Client: The target is a polymerase nucleotidyl transferase domain-containing protein from unclassified Bacteroidota.

Target sequence: MLNKQKIFQILLSNNENLKEFGIKKIGLFGSFTRNEQTTNSDIDFLIEFLPGRKTFDNYMDLYFYLKTLFNKEIDLKTVKSLPLNRNFTKTVLNEVEYATL

Starting minibinder: RRRLPRRYRREFPEAAAAVAQAKREMAELGVDDSDDIDSLKSYREDGHRVFEFTKVLPSGRIVVVIIVVN

Consultant: All structures and binding effects here are computed estimates that experiments would have to confirm.

Client: The first candidate is D36G. The binder's loop residue Asp36 forms a salt bridge with target Lys54. What happens without it?

Consultant: The replacement is predicted to be neutral, so the starting design remains the incumbent. Gly36 makes a backbone hydrogen bond with Lys54, and binder Asp35 takes over the salt bridge, which may compensate.

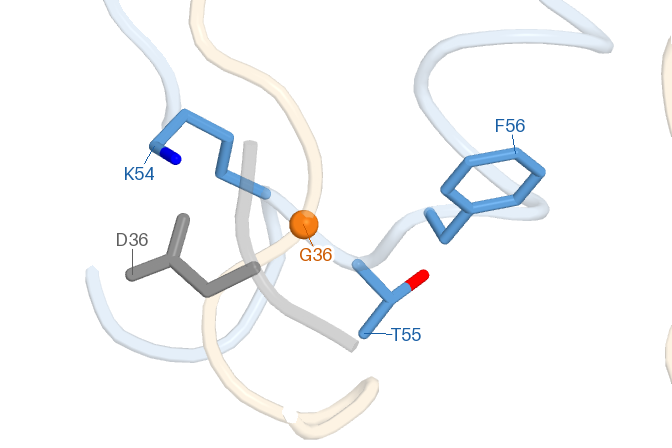
D36G is shown with target Lys54, Thr55 and Phe56, with the old side chain gray, the new residue orange and the target blue. Only one of the repeated predictions is pictured each time, with dashes for its possible hydrogen bonds; the text follows the consensus of the predictions, so the two can differ.

Client: What about F51V? Phe51, on the binder's second strand, rests against target Met60, Tyr63 and Phe64.

Consultant: That candidate is less likely to bind, by the model. Val51 touches target Tyr59 and Met60 but loses Tyr63 and Phe64, and the binder shifts. Valine is probably too small to cover this hydrophobic patch.

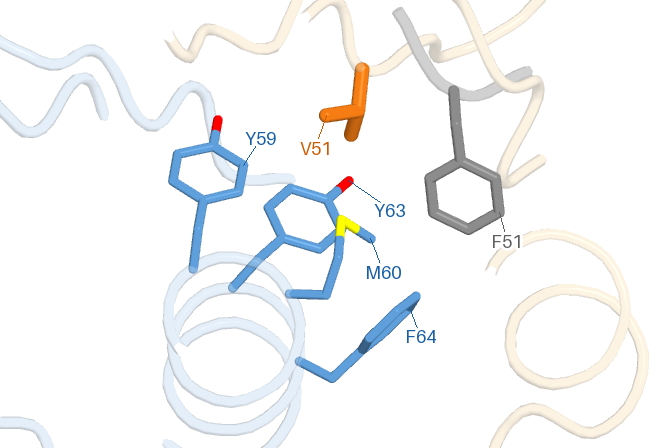
F51V is shown with target Tyr59, Met60, Tyr63 and Phe64.

Client: On the same strand, Val56 touches target Lys80 and hydrogen-bonds to it through the backbone. How does V56W fare?

Consultant: It is predicted to be deleterious. Trp56 finds no lasting contact, and the binder moves, loosening its Tyr8 from target Asp57 and Met60. The bulky indole may not fit where valine sits.

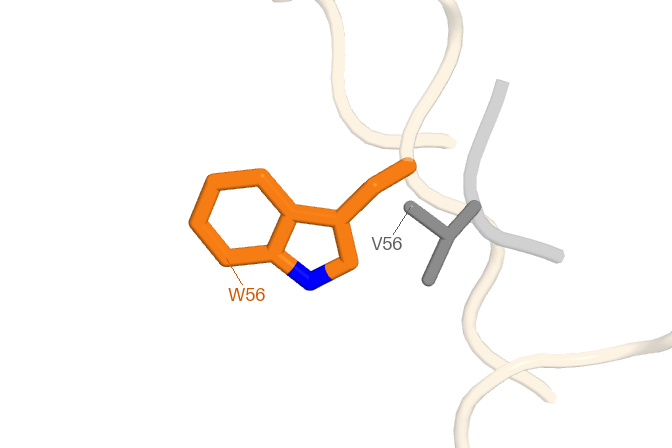
V56W is shown with the old binder laid onto the new pose.

Client: And D38T? Asp38, on the binder's first strand, forms salt bridges with target Lys54 and Lys80, while its backbone bonds to Tyr59 and Thr78.

Consultant: By the model, binding is about as likely as before, and the incumbent stays. Thr38 has only a backbone hydrogen bond to Lys54, in a shifted pose. New contacts, including a salt bridge from binder Lys23 to target Asp57, might offset the losses.

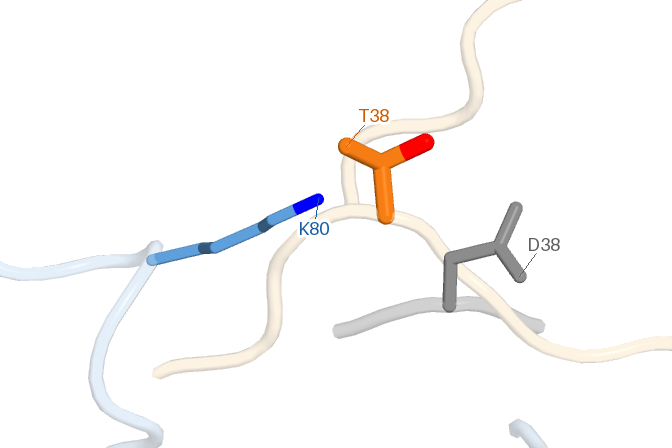
D38T appears beside target Lys80, with the old binder laid onto the new pose.

Client: Next is R1A+R49K. Binder Arg1 has no stable contact, while Arg49, on the second strand, pairs with target Glu73 near the positive Lys67.

Consultant: The pair is predicted to be neutral and is not kept. Ala1 is also unengaged. Lys49 adds a hydrogen bond to target Tyr63 but retains both the salt bridge and the like-charged neighbor, so the electrostatics probably change little.

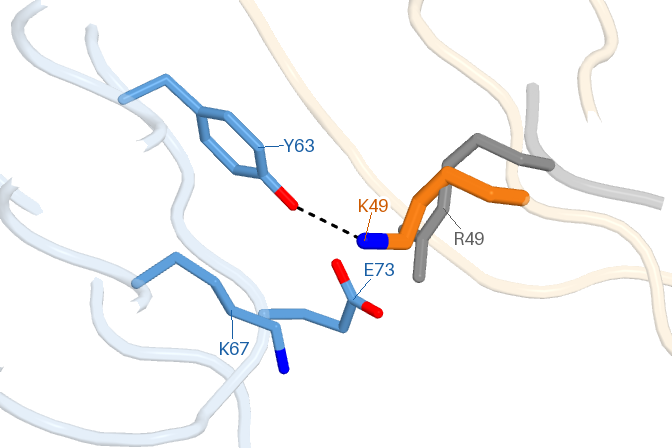
R49K is shown with target Tyr63, Lys67 and Glu73.

Client: What does S39A do? Ser39, on the binder's first strand, hydrogen-bonds to the backbone of target Leu76.

Consultant: This candidate is more likely to bind, by the model, and becomes the incumbent. Ala39 lies against target Lys77, and nearby binder Ile37 now bonds backbone to backbone with target Lys54. A methyl group may suit the lysine's hydrocarbon stem while avoiding the cost of stripping water from a hydroxyl.

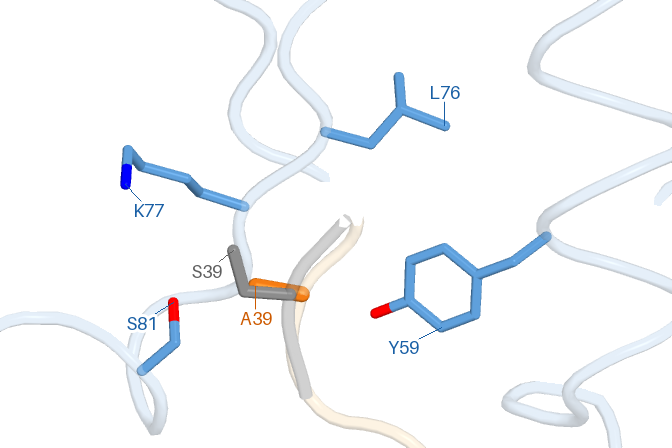
S39A is shown with target Tyr59, Leu76, Lys77 and Ser81.

Client: Farther along that strand, Lys41 leans on target Asp75. What comes of K41I?

Consultant: The prediction is strongly deleterious. Ile41 makes no persistent contact, the pose changes, and binder Tyr8 loses its hydrogen bonds to target Asp57 and Asp61. A long, positive side chain plausibly suits the acidic Asp75 better than a branched, nonpolar one.

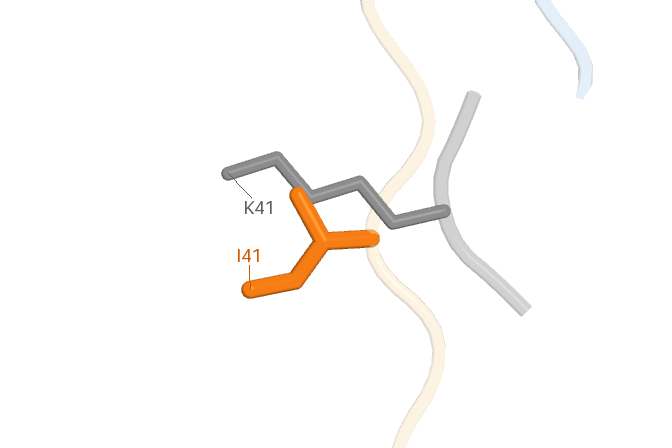
K41I is shown with the old binder superimposed on the new pose.

Client: How about R2N+D35L? Both sit in binder loops, where Arg2 has no regular partner and Asp35 touches target Thr55.

Consultant: By the model, this candidate is far less likely to bind. Asn2 only grazes target Glu20, and Leu35 target Phe56, while the binder repositions and its Tyr8 leaves target Asp57 and Met60. Leucine may disturb its loop, but the effects of the two replacements cannot be separated.

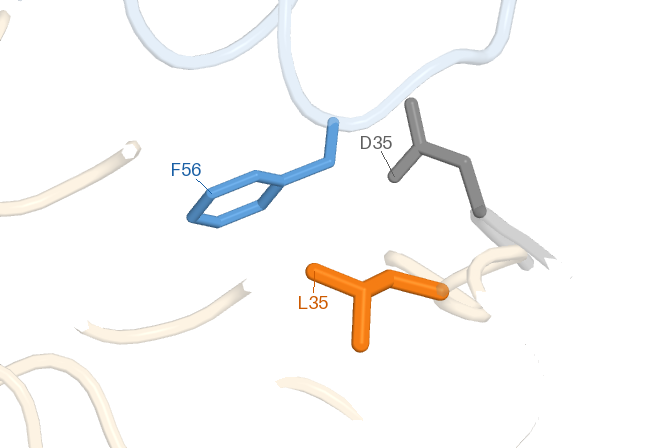
D35L appears beside target Phe56, with the old binder laid onto the new pose.

Client: And S34D, at a binder loop position with no consistent target contact?

Consultant: It is predicted to be neutral, leaving the incumbent in place. Asp34 has no consistent contact either, which probably explains why the added charge matters little.

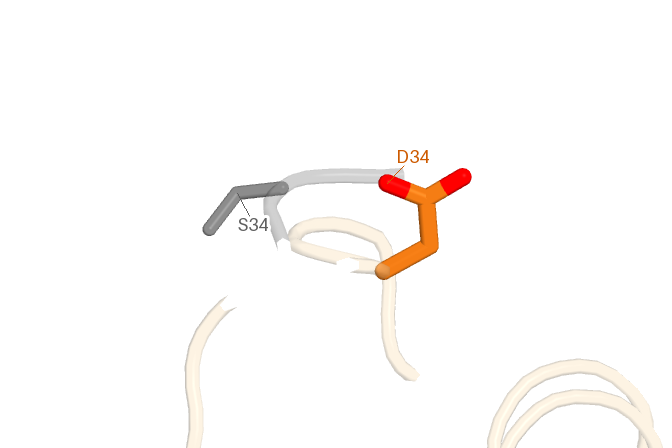
S34D is shown with no target residue close enough to draw.

Client: Then comes S34D+F51Y, combining that loop replacement with a hydroxyl on the binder ring that meets target Met60, Tyr63 and Phe64.

Consultant: Together they are predicted to be beneficial, and both join S39A in the incumbent. Asp34 remains unengaged, and Tyr51 contacts only Phe64. Since S34D alone makes little difference, F51Y is the likely source, by itself or in combination. Tyrosine preserves the aromatic ring that valine lacks, but the contacts do not explain its advantage over phenylalanine.

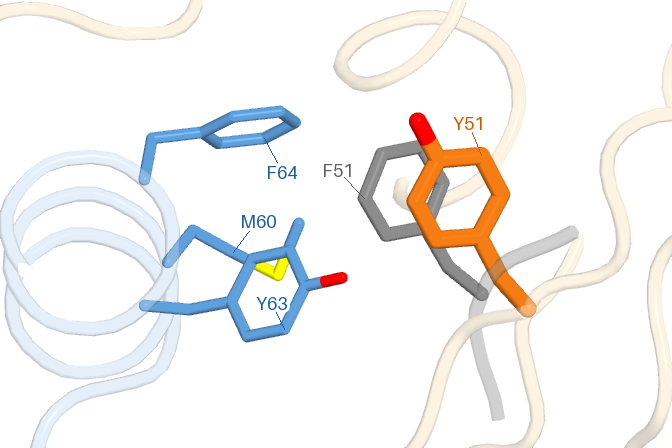
F51Y is shown with target Met60, Tyr63 and Phe64.

Client: In this incumbent, binder Arg2 just brushes target Asn17. What does R2P change?

Consultant: The candidate is about equally likely to bind, by the model, and is not adopted. Pro2 loses that faint contact and the rest of the interface holds, suggesting that this end of the chain contributes little.

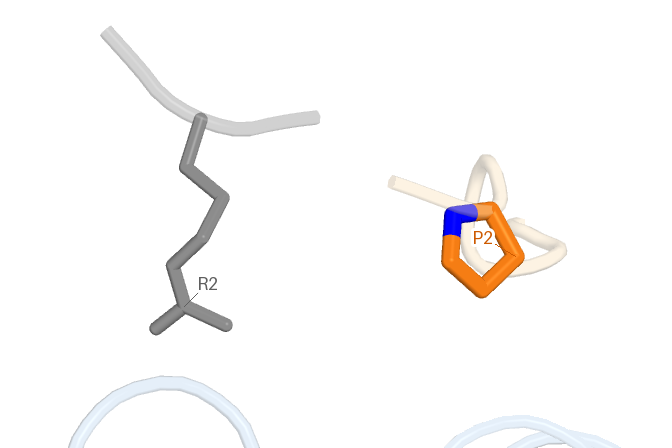
R2P is shown with the old binder overlaid on the new pose.

Client: What about R2P+D36A? Besides Arg2, this replaces binder Asp36, which touches target Thr55 and pairs with Lys54.

Consultant: This combination is predicted to be deleterious. Pro2 skims target Asn17, while Ala36 touches target Phe56 and loses the salt bridge. Binder Asp35 also loses its backbone bond to Phe56, and binder Asp38 its bridge to target Lys80. With R2P neutral alone, D36A is the likely cause. Unlike in the glycine candidate, no neighbor steps in to pair with Lys54, which may be the difference.

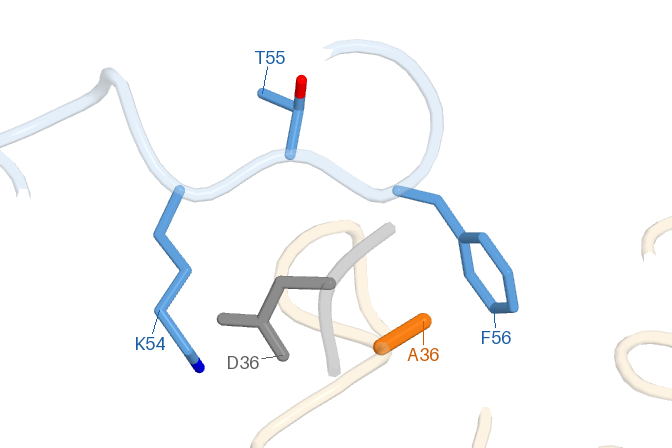
D36A is shown with target Lys54, Thr55 and Phe56.

Client: And P5A+D36G? The binder's loop residue Pro5 lightly contacts target Phe21, and Asp36 still meets target Lys54 and Thr55.

Consultant: Binding is less likely, by the model. Ala5 touches target Asp61, Gly36 again bonds to the Lys54 backbone, and binder Tyr8 loses its hydrogen bonds to target Asp57 and Asp61. Removing proline and adding glycine could loosen both loops. D36G is neutral in the starting design, but the background now differs, so P5A cannot take sole blame.

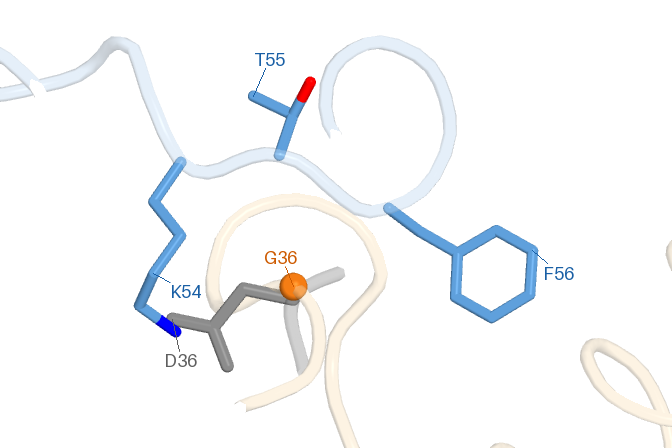
D36G is shown among target Lys54, Thr55 and Phe56.

Client: Consider A15M+D38R. Ala15, in the binder's helix, touches target Phe64. Binder Asp38 bridges target Lys54 and Lys80, with backbone bonds to Tyr59, Thr78 and Ser81.

Consultant: The pair is predicted to be severely deleterious. The binder cannot be placed reliably, so new contacts are unknown. Arginine could repel the two lysines in a way that uncharged threonine would not, and methionine could crowd Phe64. Either or both may be responsible.

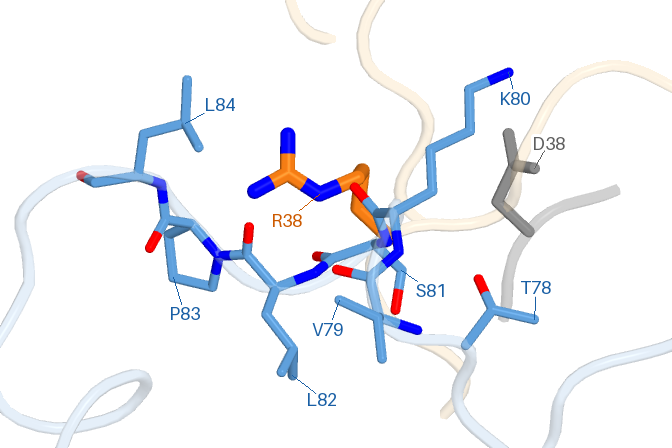
D38R is laid onto the earlier design's pose, beside target Thr78, Val79, Lys80, Ser81, Leu82, Pro83 and Leu84.

Client: Also in the binder's helix, Lys23 lies against target Phe56. How does K23R do?

Consultant: It makes the design more likely to bind, by the model, and enters the incumbent. Arg23 keeps the Phe56 contact and adds a salt bridge to target Asp57. Its longer reach and broad charged tip probably let it serve both neighbors without disturbing other contacts.

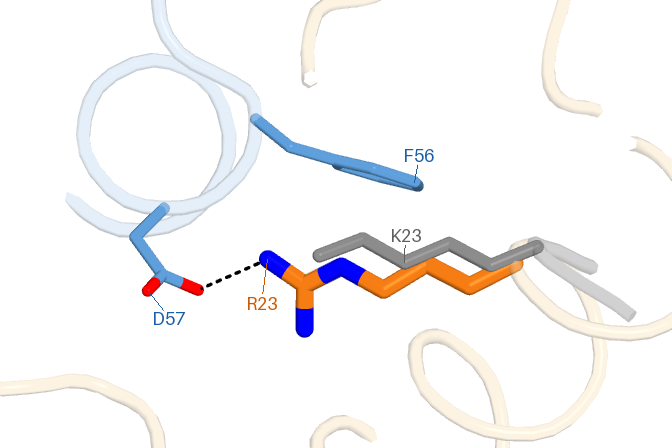
K23R is shown with target Phe56 and Asp57.

Client: What happens with F12I? Phe12, in the loop before the binder's helix, sits against target Phe64.

Consultant: That candidate is much less likely to bind, by the model, and is dropped. Ile12 has no stable contact, and binder Tyr8 loses its hold on target Asp57 and Met60. The aromatic ring seems to brace this loop against the target in a way the shorter isoleucine cannot.

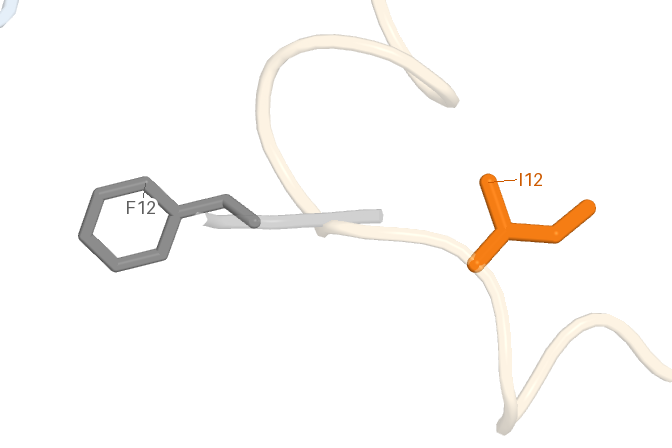
F12I is shown with the old binder placed onto the new pose.

Client: Which design comes out best overall?

Consultant: The incumbent carrying K23R+S34D+S39A+F51Y. By the model, it is far more likely to bind than the starting design, and its interface is predicted with confidence.

Final sequence: RRRLPRRYRREFPEAAAAVAQARREMAELGVDDDDDIDALKSYREDGHRVYEFTKVLPSGRIVVVIIVVN

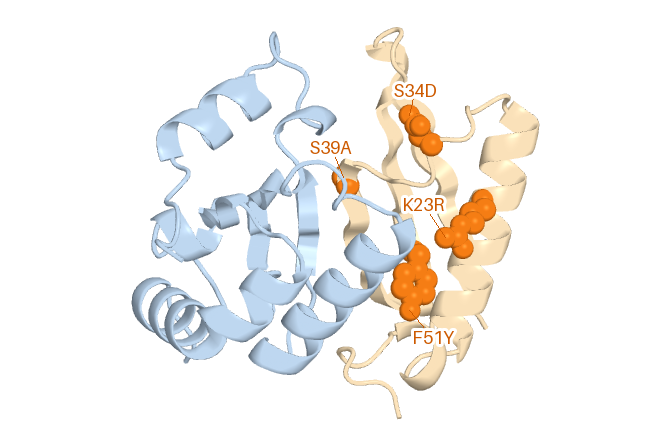
The whole final complex shows the target in pale blue and the binder in pale orange, with side chains that differ from the start as orange spheres.

Client: So what does this target want from a binder?

Consultant: The predictions favor hydrophobic cover for the target helix bearing Phe56, Tyr59, Met60, Tyr63 and Phe64. The binder supplies it through Tyr8, Phe12, Ala15, Val19, Ile37, Leu40, Tyr51 and Phe53. Aromatic rings are favored at 12 and 51, with tyrosine apparently preferred at 51; the case for the others rests mainly on their modelled contacts.

Around that patch, they favor complementary charge: arginine at binder position 23 for target Asp57, lysine at 41 beside target Asp75, and arginine or lysine at 49 for target Glu73. Aspartates at 36 and 38 suit target Lys54 and Lys80, although glycine at 36 or threonine at 38 is tolerated in the starting design. Compact nonpolar side chains suit 39 and 56, with alanine and valine respectively.

They argue against valine at binder position 51, isoleucine at 12 or 41, tryptophan at 56 and probably alanine at 36. R2N+D35L, P5A+D36G and A15M+D38R are disfavored as pairs. Many disfavored candidates also loosen binder Tyr8 from target Asp57, but so does the neutral D38T, so that loss is a warning sign and does not settle the prediction.